The starting design was a 64-residue minibinder with three helices, the first of which lay along its target, Endonuclease V from Burkholderiales. All structures and binding effects described here are model predictions, not experimental findings.

Target sequence: MILITDVCYSGDSACAAGVIFESWESNVVIERLTAKVDGLTSYIPGKFYLRELPCILELLKHVEYPLECIVVDGYVTLGADERPGLGMRLWQHLDGKVPVIGVAKTKFLGTPEDAEILRGDSSKPLFVTAAGIDLESAKNNIIKMSGKFRIPDLIKAADRLSRDPADL

Starting binder: QSYRYRDEDEDEEDRRMEARTAFKIFMFLAMSGDPEDRAEARRFYASMSPEQRRGLLEEIRRYQ

Folding the sequences together gives this model.
């Protein structure tokens, strides 16, 4: 099973959303998951503790399938120096047992050209990074996902679910 | 005419998701305990176009 996850913040809470499907080419959702996480505030008054990793980990408690891959919004490695991003921290927290693919919709400064993919008729790339799976395999997996446009249909589905979990 | 409506809706969703990615990168770095990550957040913001910065600030404002 493959999990696409995304997180939407609202005040001091967040909604983690997950879309589970069986194969990269499929447009069939096997399961939709949400988890609300409250109390994302810092111990310092007036500051918010906004970390996507705890939200994804809360969602993962509800996943009852063996996962072959997790897709996150953003980067596994940031820039040319492979600085750890959210995806790397997730992969490390899971002891490297589940491959993580990051799909970023915005270029981070210094991102190598070999992270870029094009989908549909778009000239604007997506940026793919990965841990636990080779980069070219990760890029090919995202390229072949269902959808006519730059962003795959099921990645859009995860984003929409995170914004409006009441649709469950 | 319907394709034009679909393309405009797609473009709007795409821009919103771009801003969301930018927001997450920025907050991941800016809210880190590591001073190096916070410095990288400032460099990331400085690298943005004015339009990209407006999108990021709109995402931040929606939390308030």
């Amino acid at each position: 099973m493959i999990l696409i996850t995304d997180v939407c913040y609202s005040g001091d809470s967040a909604c983690a959303a997950g879309v589970i499907f069986e194969s990269w080419e499929s447009n069939v959702v096997i399961e939709r998951l949400t988890a609300k996480v409250d109390g994302l505030t810092s111990y310092i008054p007036g500051k918010f503790y906004l970390r996507e990793l705890p939200c994804i980990l809360e969602l993962l408690k509800h996943v009852e399938y063996p996962l072959e891959c997790i897709v996150v919004d953003g980067y596994v490695t940031l820039g040319a120096d492979e600085r750890p991003g959210l995806g790397m921290r997730l992969w490390q927290h899971l002891d490297g047992k589940v491959p993580v693919i990051g799909v970023a919709k915005t270029k981070f400064l210094g991102t190598p050209e070999d992270a870029e993919i094009l989908r549909g008729d778009s000239s604007k790339p997506l940026f793919v990074t990965a841990a636990g799976i080779d980069l070219e395999s990760a890029k090919n997996n995202i390229i072949k996902m269902s959808g006519k446009f730059r962003i795959p249909d099921l990645i859009k589905a995860a984003d929409r679910l995170s914004r409006d979990p009441a649709d469950l | 005419q319907s394709y034009r409506y679909r393309d405009e809706d797609e473009d709007e969703e795409d821009r919103r998701m771009e801003a969301r990615t930018a927001f997450k990168i920025f907050m991941f770095l800016a809210m880190s305990g590591d001073p190096e990550d916070r410095a990288e957040a400032r460099r990331f913001y400085a690298s943005m176009s004015p339009e990209q910065r407006r999108g990021l600030l709109e995402e931040i404002r929606r939390y308030q």

The early, acidic turns of helix 1 faced the target's Lys124, Arg150, Lys156 and Arg160. Its middle crossed the target's acidic Asp6, Glu52 and Asp73, and its far end met hydrophobic side chains. Helix 2 reached the target's Arg83 and Phe108, and helix 3 its Tyr9. Each candidate was built on the running best, and its changes were carried forward only if it ranked higher.

The first candidate combined p.Ala22His, p.Phe23Trp and p.Phe28Lys, replacing residues that rested on the target's Thr106, Tyr9, and Leu78 and Gly85, respectively. Predicted binding dropped. The histidine gained a hydrogen bond and the tryptophan reached the target's Leu50, but the lysine hardly touched anything. Lost packing and a positive charge near the target's Arg89 may have outweighed the gains.

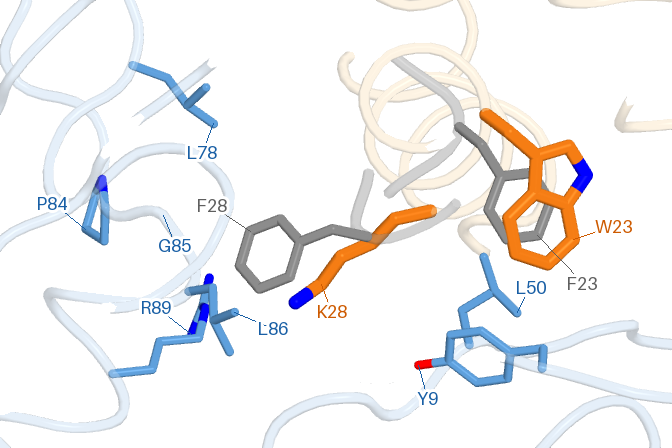
The binder's p.Phe28Lys and p.Phe23Trp near the target's Tyr9, Leu50 and Leu78, with old side chains gray, new ones orange and target residues blue. Dashes in these pictures mark polar contacts in a single prediction; some don't hold up in repeat predictions, and the text doesn't count them.

Next came p.Glu18Pro, p.Phe44Leu and p.Tyr63Met. The glutamate had formed salt bridges with the target's Lys124 and Arg150 and a backbone hydrogen bond with its Thr106, while the two rings lay on its Phe108 and Tyr9. The target was predicted to find this a far looser partner. No reliable pose emerged, though proline, which disrupts helices, was a plausible culprit.

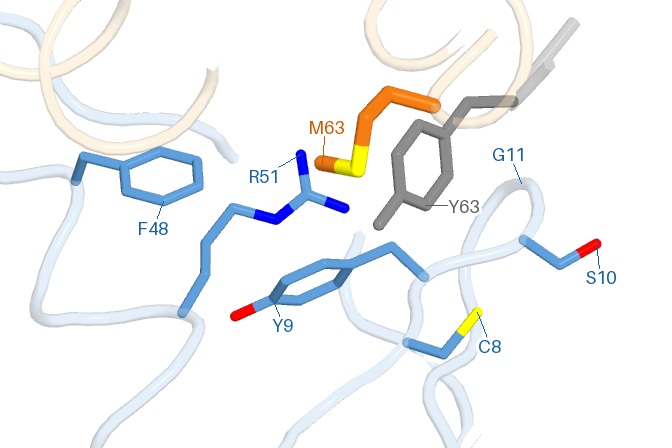
The binder's p.Tyr63Met beside the target's Tyr9 and Gly11.

Another candidate carried p.Glu13Gln, p.Arg20Ile and p.Gln52Tyr. The glutamate had paired with the target's Arg160, the arginine with its Asp159, and the glutamine had grazed its Thr106. The set was modelled as affinity-lowering. The new glutamine made hydrogen bonds and the tyrosine settled on Thr106, but isoleucine offered the target's aspartates no charge, probably a poor trade.

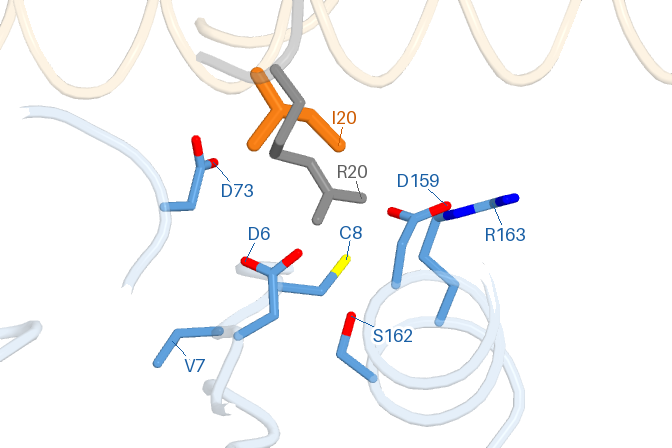
The binder's p.Arg20Ile near the target's Asp73 and Asp159.

The changes p.Glu13Leu, p.Glu18Ser and p.Phe44Lys replaced the partners of the target's Arg160, Lys124 and Arg150, and Phe108. The prediction was roughly no gain, no loss. The pose shifted, with leucine still against the target's Lys156 and the lysine barely engaged. Serine hydrogen-bonded to Lys124 and Arg150, perhaps standing in for the salt bridges.

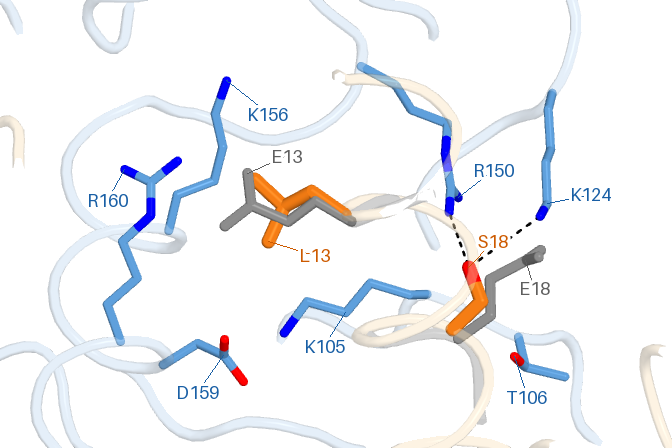
The binder's p.Glu18Ser and p.Glu13Leu near the target's Lys124, Arg150 and Lys156.

Then came p.Arg20Trp, p.Thr21Lys and p.Phe23Arg. The arginine had paired with the target's Asp159, the threonine had hydrogen-bonded to its Asp73 and Lys105 backbone, and the phenylalanine had touched its Tyr9. For this binder, the trio severely hindered predicted binding. There was no trustworthy pose to inspect, but the larger side chains may have overcrowded the middle of the interface.

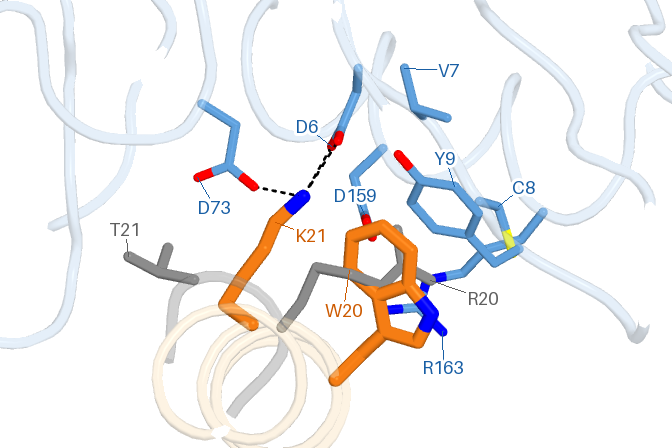
The binder's p.Arg20Trp and p.Thr21Lys near the target's Asp6, Asp73 and Asp159.

The pair p.Met17Leu and p.Arg20Lys altered a methionine lying on the target's Ile151, Ile155, Lys156 and Asp159, and the arginine that bridged to Asp159. Against the running best, predicted binding came out better, and both changes were carried forward. Leucine retained Ile151 and Asp159. Lysine bridged the target's Asp6 and Asp159 and hydrogen-bonded to its Val7 backbone and Ser162. Its compact charged tip seemed well suited to this oxygen-rich site, though the leucine may have contributed too.

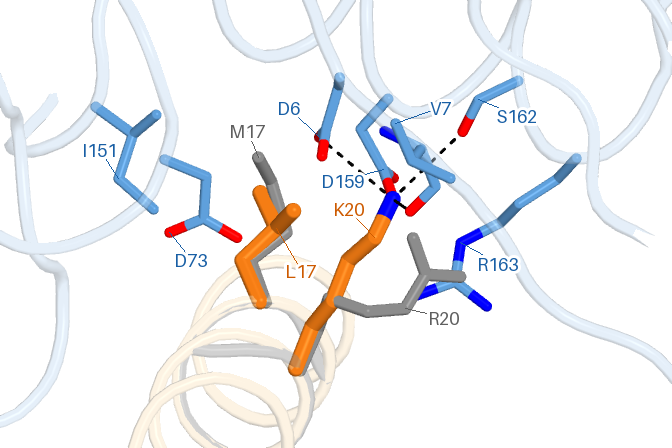
The binder's p.Arg20Lys and p.Met17Leu among the target's Asp6, Ile151, Asp159 and Ser162.

With p.Arg6His and p.Tyr63Phe, the changes fell on a loop residue with no steady contact and a ring touching the target's Tyr9, Phe48 and Gly11. Predicted binding stayed about level. The histidine remained unengaged, while phenylalanine lost the backbone bond to Gly11 but lay on the target's Tyr9 and Tyr43, suggesting that the hydroxyl was dispensable.

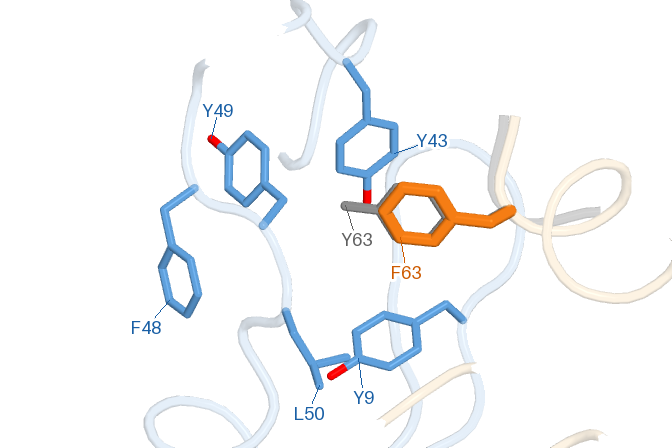
The binder's p.Tyr63Phe near the target's Tyr9, Tyr43 and Phe48.

The next candidate made p.Leu29Gln and p.Asp37Asn, where leucine had rested on the target's Phe108 and aspartate had paired with its Arg83. The model made this a looser partner for the target. Glutamine still touched Phe108, but the binder's Glu40 and Phe44 lost that ring, and asparagine only brushed Arg83. The likely costs were a missing salt bridge and poorer hydrophobic cover.

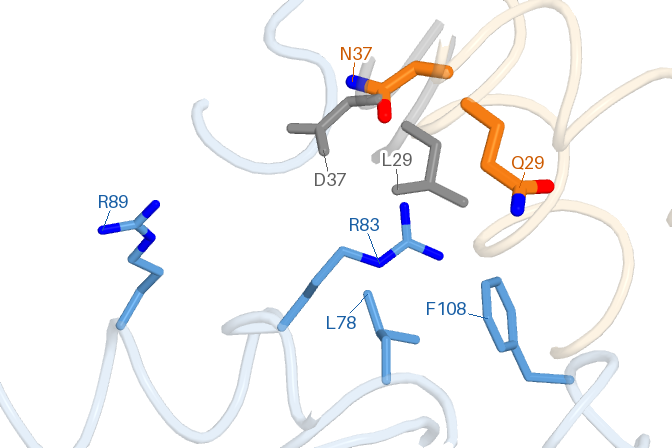
The binder's p.Leu29Gln and p.Asp37Asn by the target's Phe108 and Arg83.

Then p.Phe28Pro, p.Met31Val and p.Glu36Asp arrived together. The phenylalanine had touched the target's Leu78, Gly85, Leu86 and Arg89, the methionine its Phe48 and Tyr49, and the glutamate its Arg83. The set was modelled as roughly affinity-preserving. Proline found the target's Phe48, and the other two largely disengaged. A new salt bridge from the binder's Glu59 to the target's Arg163 may have compensated, but the contacts did not fully explain the tolerance.

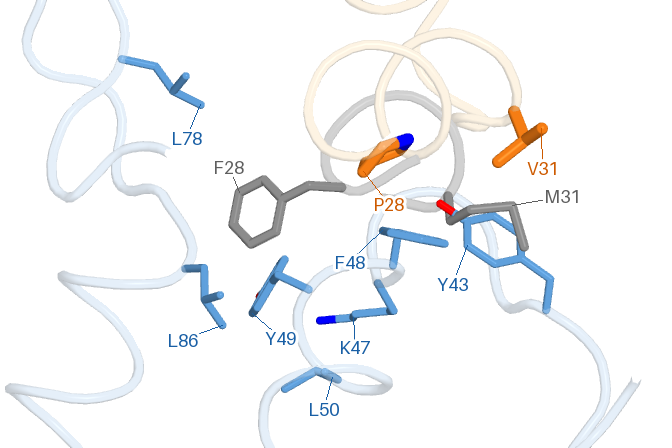
The binder's p.Phe28Pro and p.Met31Val near the target's Phe48, Tyr49 and Leu78.

The changes p.Glu18Phe and p.Phe28Val replaced the glutamate bridging the target's Lys124 and Arg150 and the ring on its Leu78 and Leu86. This variant was one to drop, with weaker predicted binding. The new phenylalanine touched the target's Thr106 and Lys124, while valine made only glancing contacts. A nonpolar ring was probably a poor match for two positive charges.

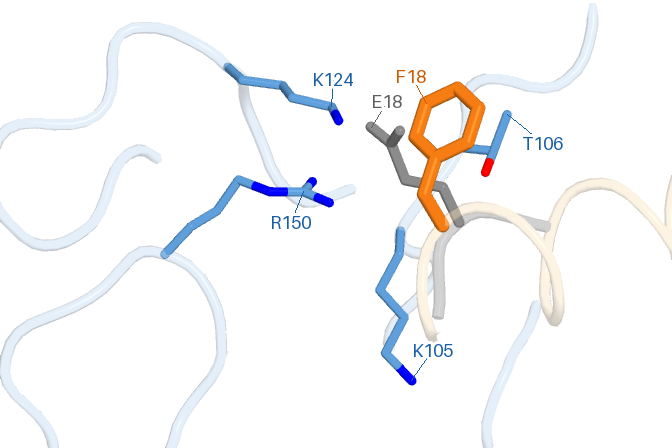
The binder's p.Glu18Phe near the target's Thr106, Lys124 and Arg150.

Next were p.Arg16Glu, p.Glu18Asp and p.Lys24Ser. The arginine had lain against the target's Arg163, the glutamate had bridged its Lys124 and Arg150, and the lysine had paired with its Asp6, Glu52 and Asp73. Together they greatly hindered predicted binding. The new glutamate scarcely reached Arg163, aspartate kept both bridges, and serine only hydrogen-bonded to Glu52. Leaving the acidic cluster without the lysine's charge was the likeliest cause.

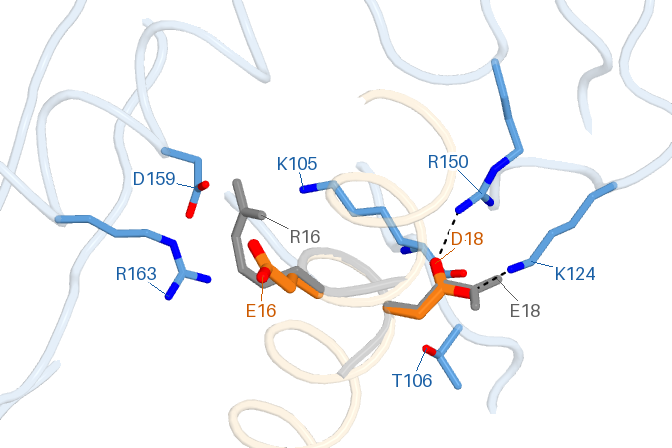
The binder's p.Glu18Asp and p.Arg16Glu near the target's Lys124, Arg150 and Arg163.

Another candidate paired the reversal p.Lys20Arg with p.Phe28His, at the lysine between the target's Asp6 and Asp159 and the ring on its Leu78 and Leu86. It came out worse than the running best in predicted binding. Arginine kept the lysine's polar contacts, and histidine touched the target's Leu78 and Pro84 backbone. The binder's Lys24 lost its bond to the target's Val7, possibly through crowding, but neither change could be singled out.

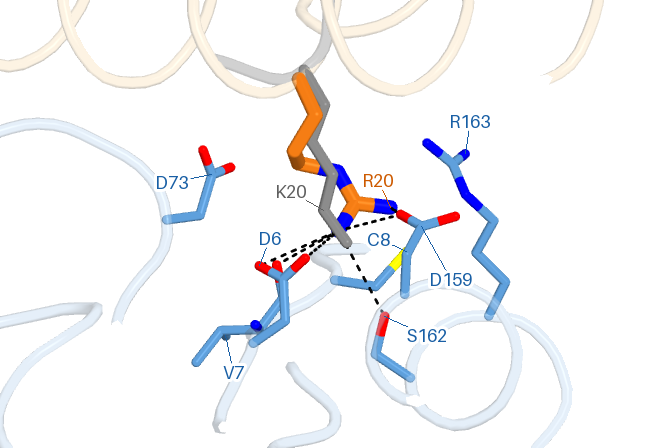
The binder's p.Lys20Arg among the target's Asp6, Val7 and Asp159.

Then came p.Asp7Gly, p.Phe28Glu and p.Glu40Asp. The aspartate had grazed the target's Phe149, the ring had lain on its Leu78, Gly85, Leu86 and Arg89, and the glutamate had touched its Arg83 and Phe108. Predicted binding rose, and all three changes joined the running best. Glycine made no steady contact, and Asp40 kept the salt bridge to Arg83. Glu28 rested on the target's Phe48 and paired with Arg89, while the binder's Glu59 bridged to the target's Arg163. Better charge matching plausibly helped, though no change was tested alone.

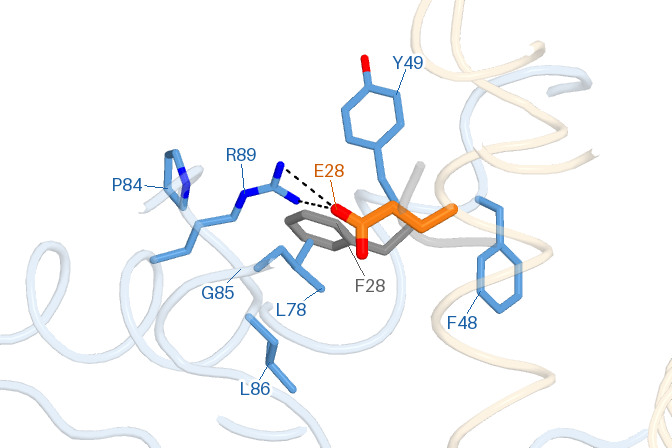
The binder's p.Phe28Glu near the target's Phe48 and Arg89.

The changes p.Glu10Phe, p.Asp14His and p.Phe44Leu replaced acids paired with the target's Lys156 and with its Lys124 and Arg150, plus a ring on its Thr106, Phe108 and Leu109. The target was expected to find this a much looser partner. Phenylalanine touched the target's Phe149, histidine hydrogen-bonded to Arg150, and leucine held only Leu109. Removing two acids from such a basic surface probably did much of the damage.

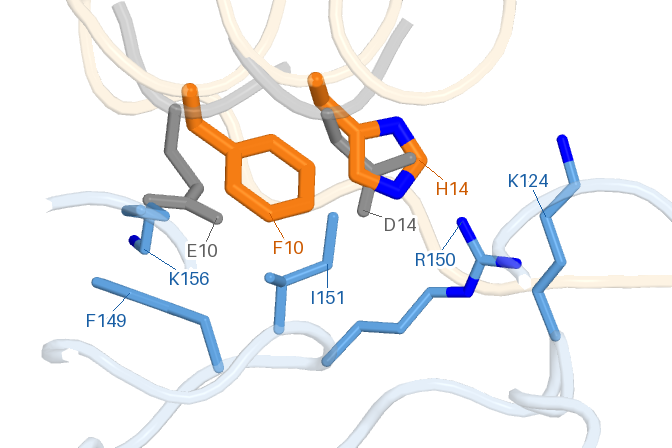
The binder's p.Asp14His and p.Glu10Phe near the target's Lys124, Arg150 and Lys156.

One candidate revisited p.Glu13Gln and p.Tyr63Phe, at the glutamate paired with the target's Arg160 and the tyrosine touching its Tyr9 and Gly11. The pair was modelled as essentially affinity-preserving. Glutamine lay on the target's Lys156 and phenylalanine on Tyr9. Losing the salt bridge may have been offset by easing repulsion from the target's nearby Asp159.

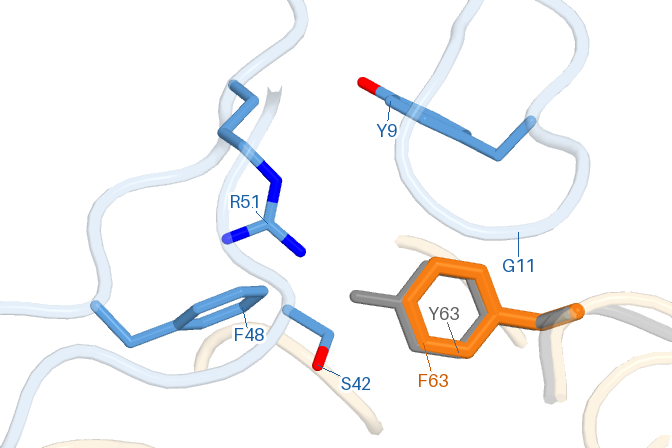
The binder's p.Tyr63Phe beside the target's Tyr9 and Gly11.

Then p.Ser2Asn, at a loop position without steady contact, accompanied p.Tyr63Phe at the same ring on the target's Tyr9. The model saw no real gain or loss. Asparagine stayed unengaged, while phenylalanine kept Tyr9 and the backbone bond to the target's Gly11 and reached its Arg51. Either ring appeared to serve.

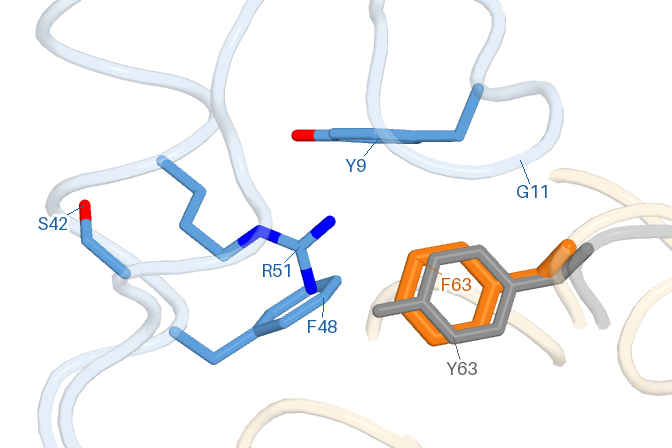
The binder's p.Tyr63Phe near the target's Tyr9, Gly11 and Arg51.

Next came p.Glu18His, p.Lys20His and the reversal p.Asp40Glu. The old residues had formed salt bridges with the target's Lys124, its Asp6 and Asp159, and its Arg83, respectively. For this binder, they sharply hindered predicted binding. The histidines kept some hydrogen bonds and the glutamate touched the target's Phe108, but all those salt bridges vanished. Histidine, mostly uncharged at neutral pH, was probably an inadequate substitute.

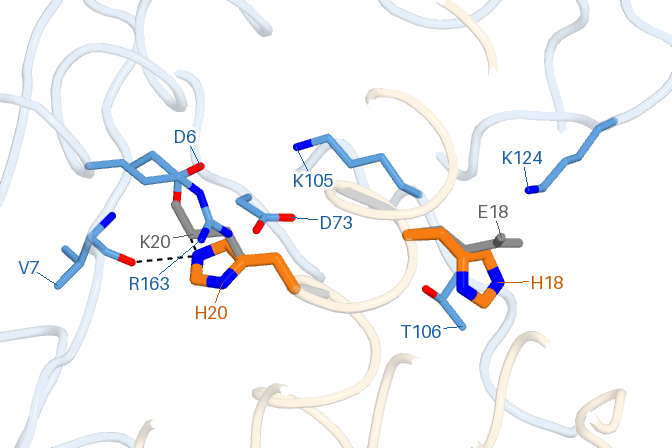
The binder's p.Lys20His and p.Glu18His near the target's Asp6, Val7 and Lys124.

The pair p.Asp14Lys and p.Leu17Phe changed the aspartate bridging the target's Lys124 and Arg150 and the leucine on its Ile151, Lys156 and Asp159. Against the running best, predicted binding came out far worse. Phenylalanine kept the leucine's neighbours, but lysine found no steady partner, and the binder's Glu10 lost its bridge to Lys156. Repulsion from the basic patch seemed likely, perhaps compounded by the ring's bulk.

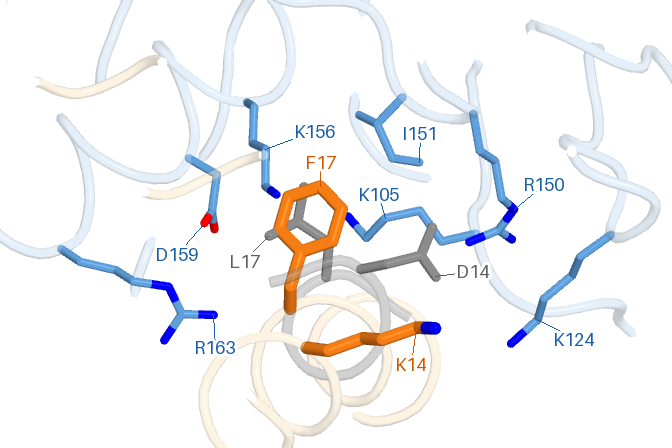
The binder's p.Leu17Phe and p.Asp14Lys near the target's Lys124, Arg150 and Ile151.

The best design overall carried p.Asp7Gly, p.Met17Leu, p.Arg20Lys, p.Phe28Glu and p.Glu40Asp. It was predicted to bind better than the start, with a confidently modelled interface.

Final binder: QSYRYRGEDEDEEDRRLEAKTAFKIFMELAMSGDPEDRADARRFYASMSPEQRRGLLEEIRRYQ

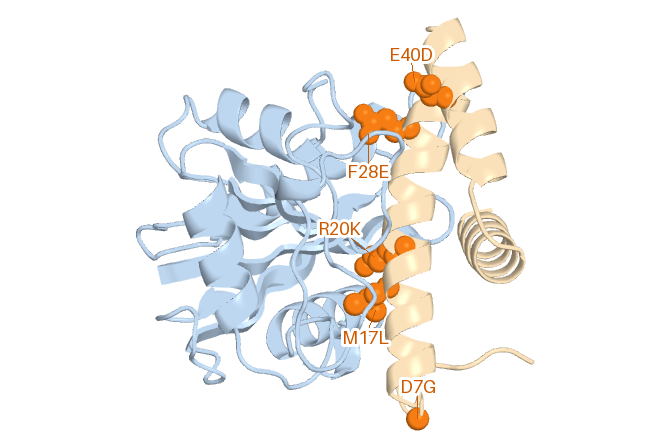
The whole final complex, with the target pale blue, the binder pale orange and side chains that differ from the start as orange spheres.

The predictions favored a first helix whose charges complemented the target's. That meant lysines at binder positions 20 and 24 for the target's Asp6, Glu52, Asp73 and Asp159, and acids at 10 and 14 for its Lys156, Lys124 and Arg150. Binder position 18 suited glutamate, with serine tolerated in one combination. Further along, the best design placed acids at 28, 37 and 40 against the target's Arg89 and Arg83.

Between the charges, the favored binder had leucine at 17 on the target's Ile151, a small polar threonine at 21, and hydrophobic residues at 25, 29 and 44 around the target's Phe108. Binder position 63 accepted tyrosine or phenylalanine, and position 13 was forgiving. Since changes always came in groups, individual roles remained inferences, but the predictions argued against removing the charge at binder positions 20 or 24, losing the acid at 14, or putting proline or a bulky ring at 18.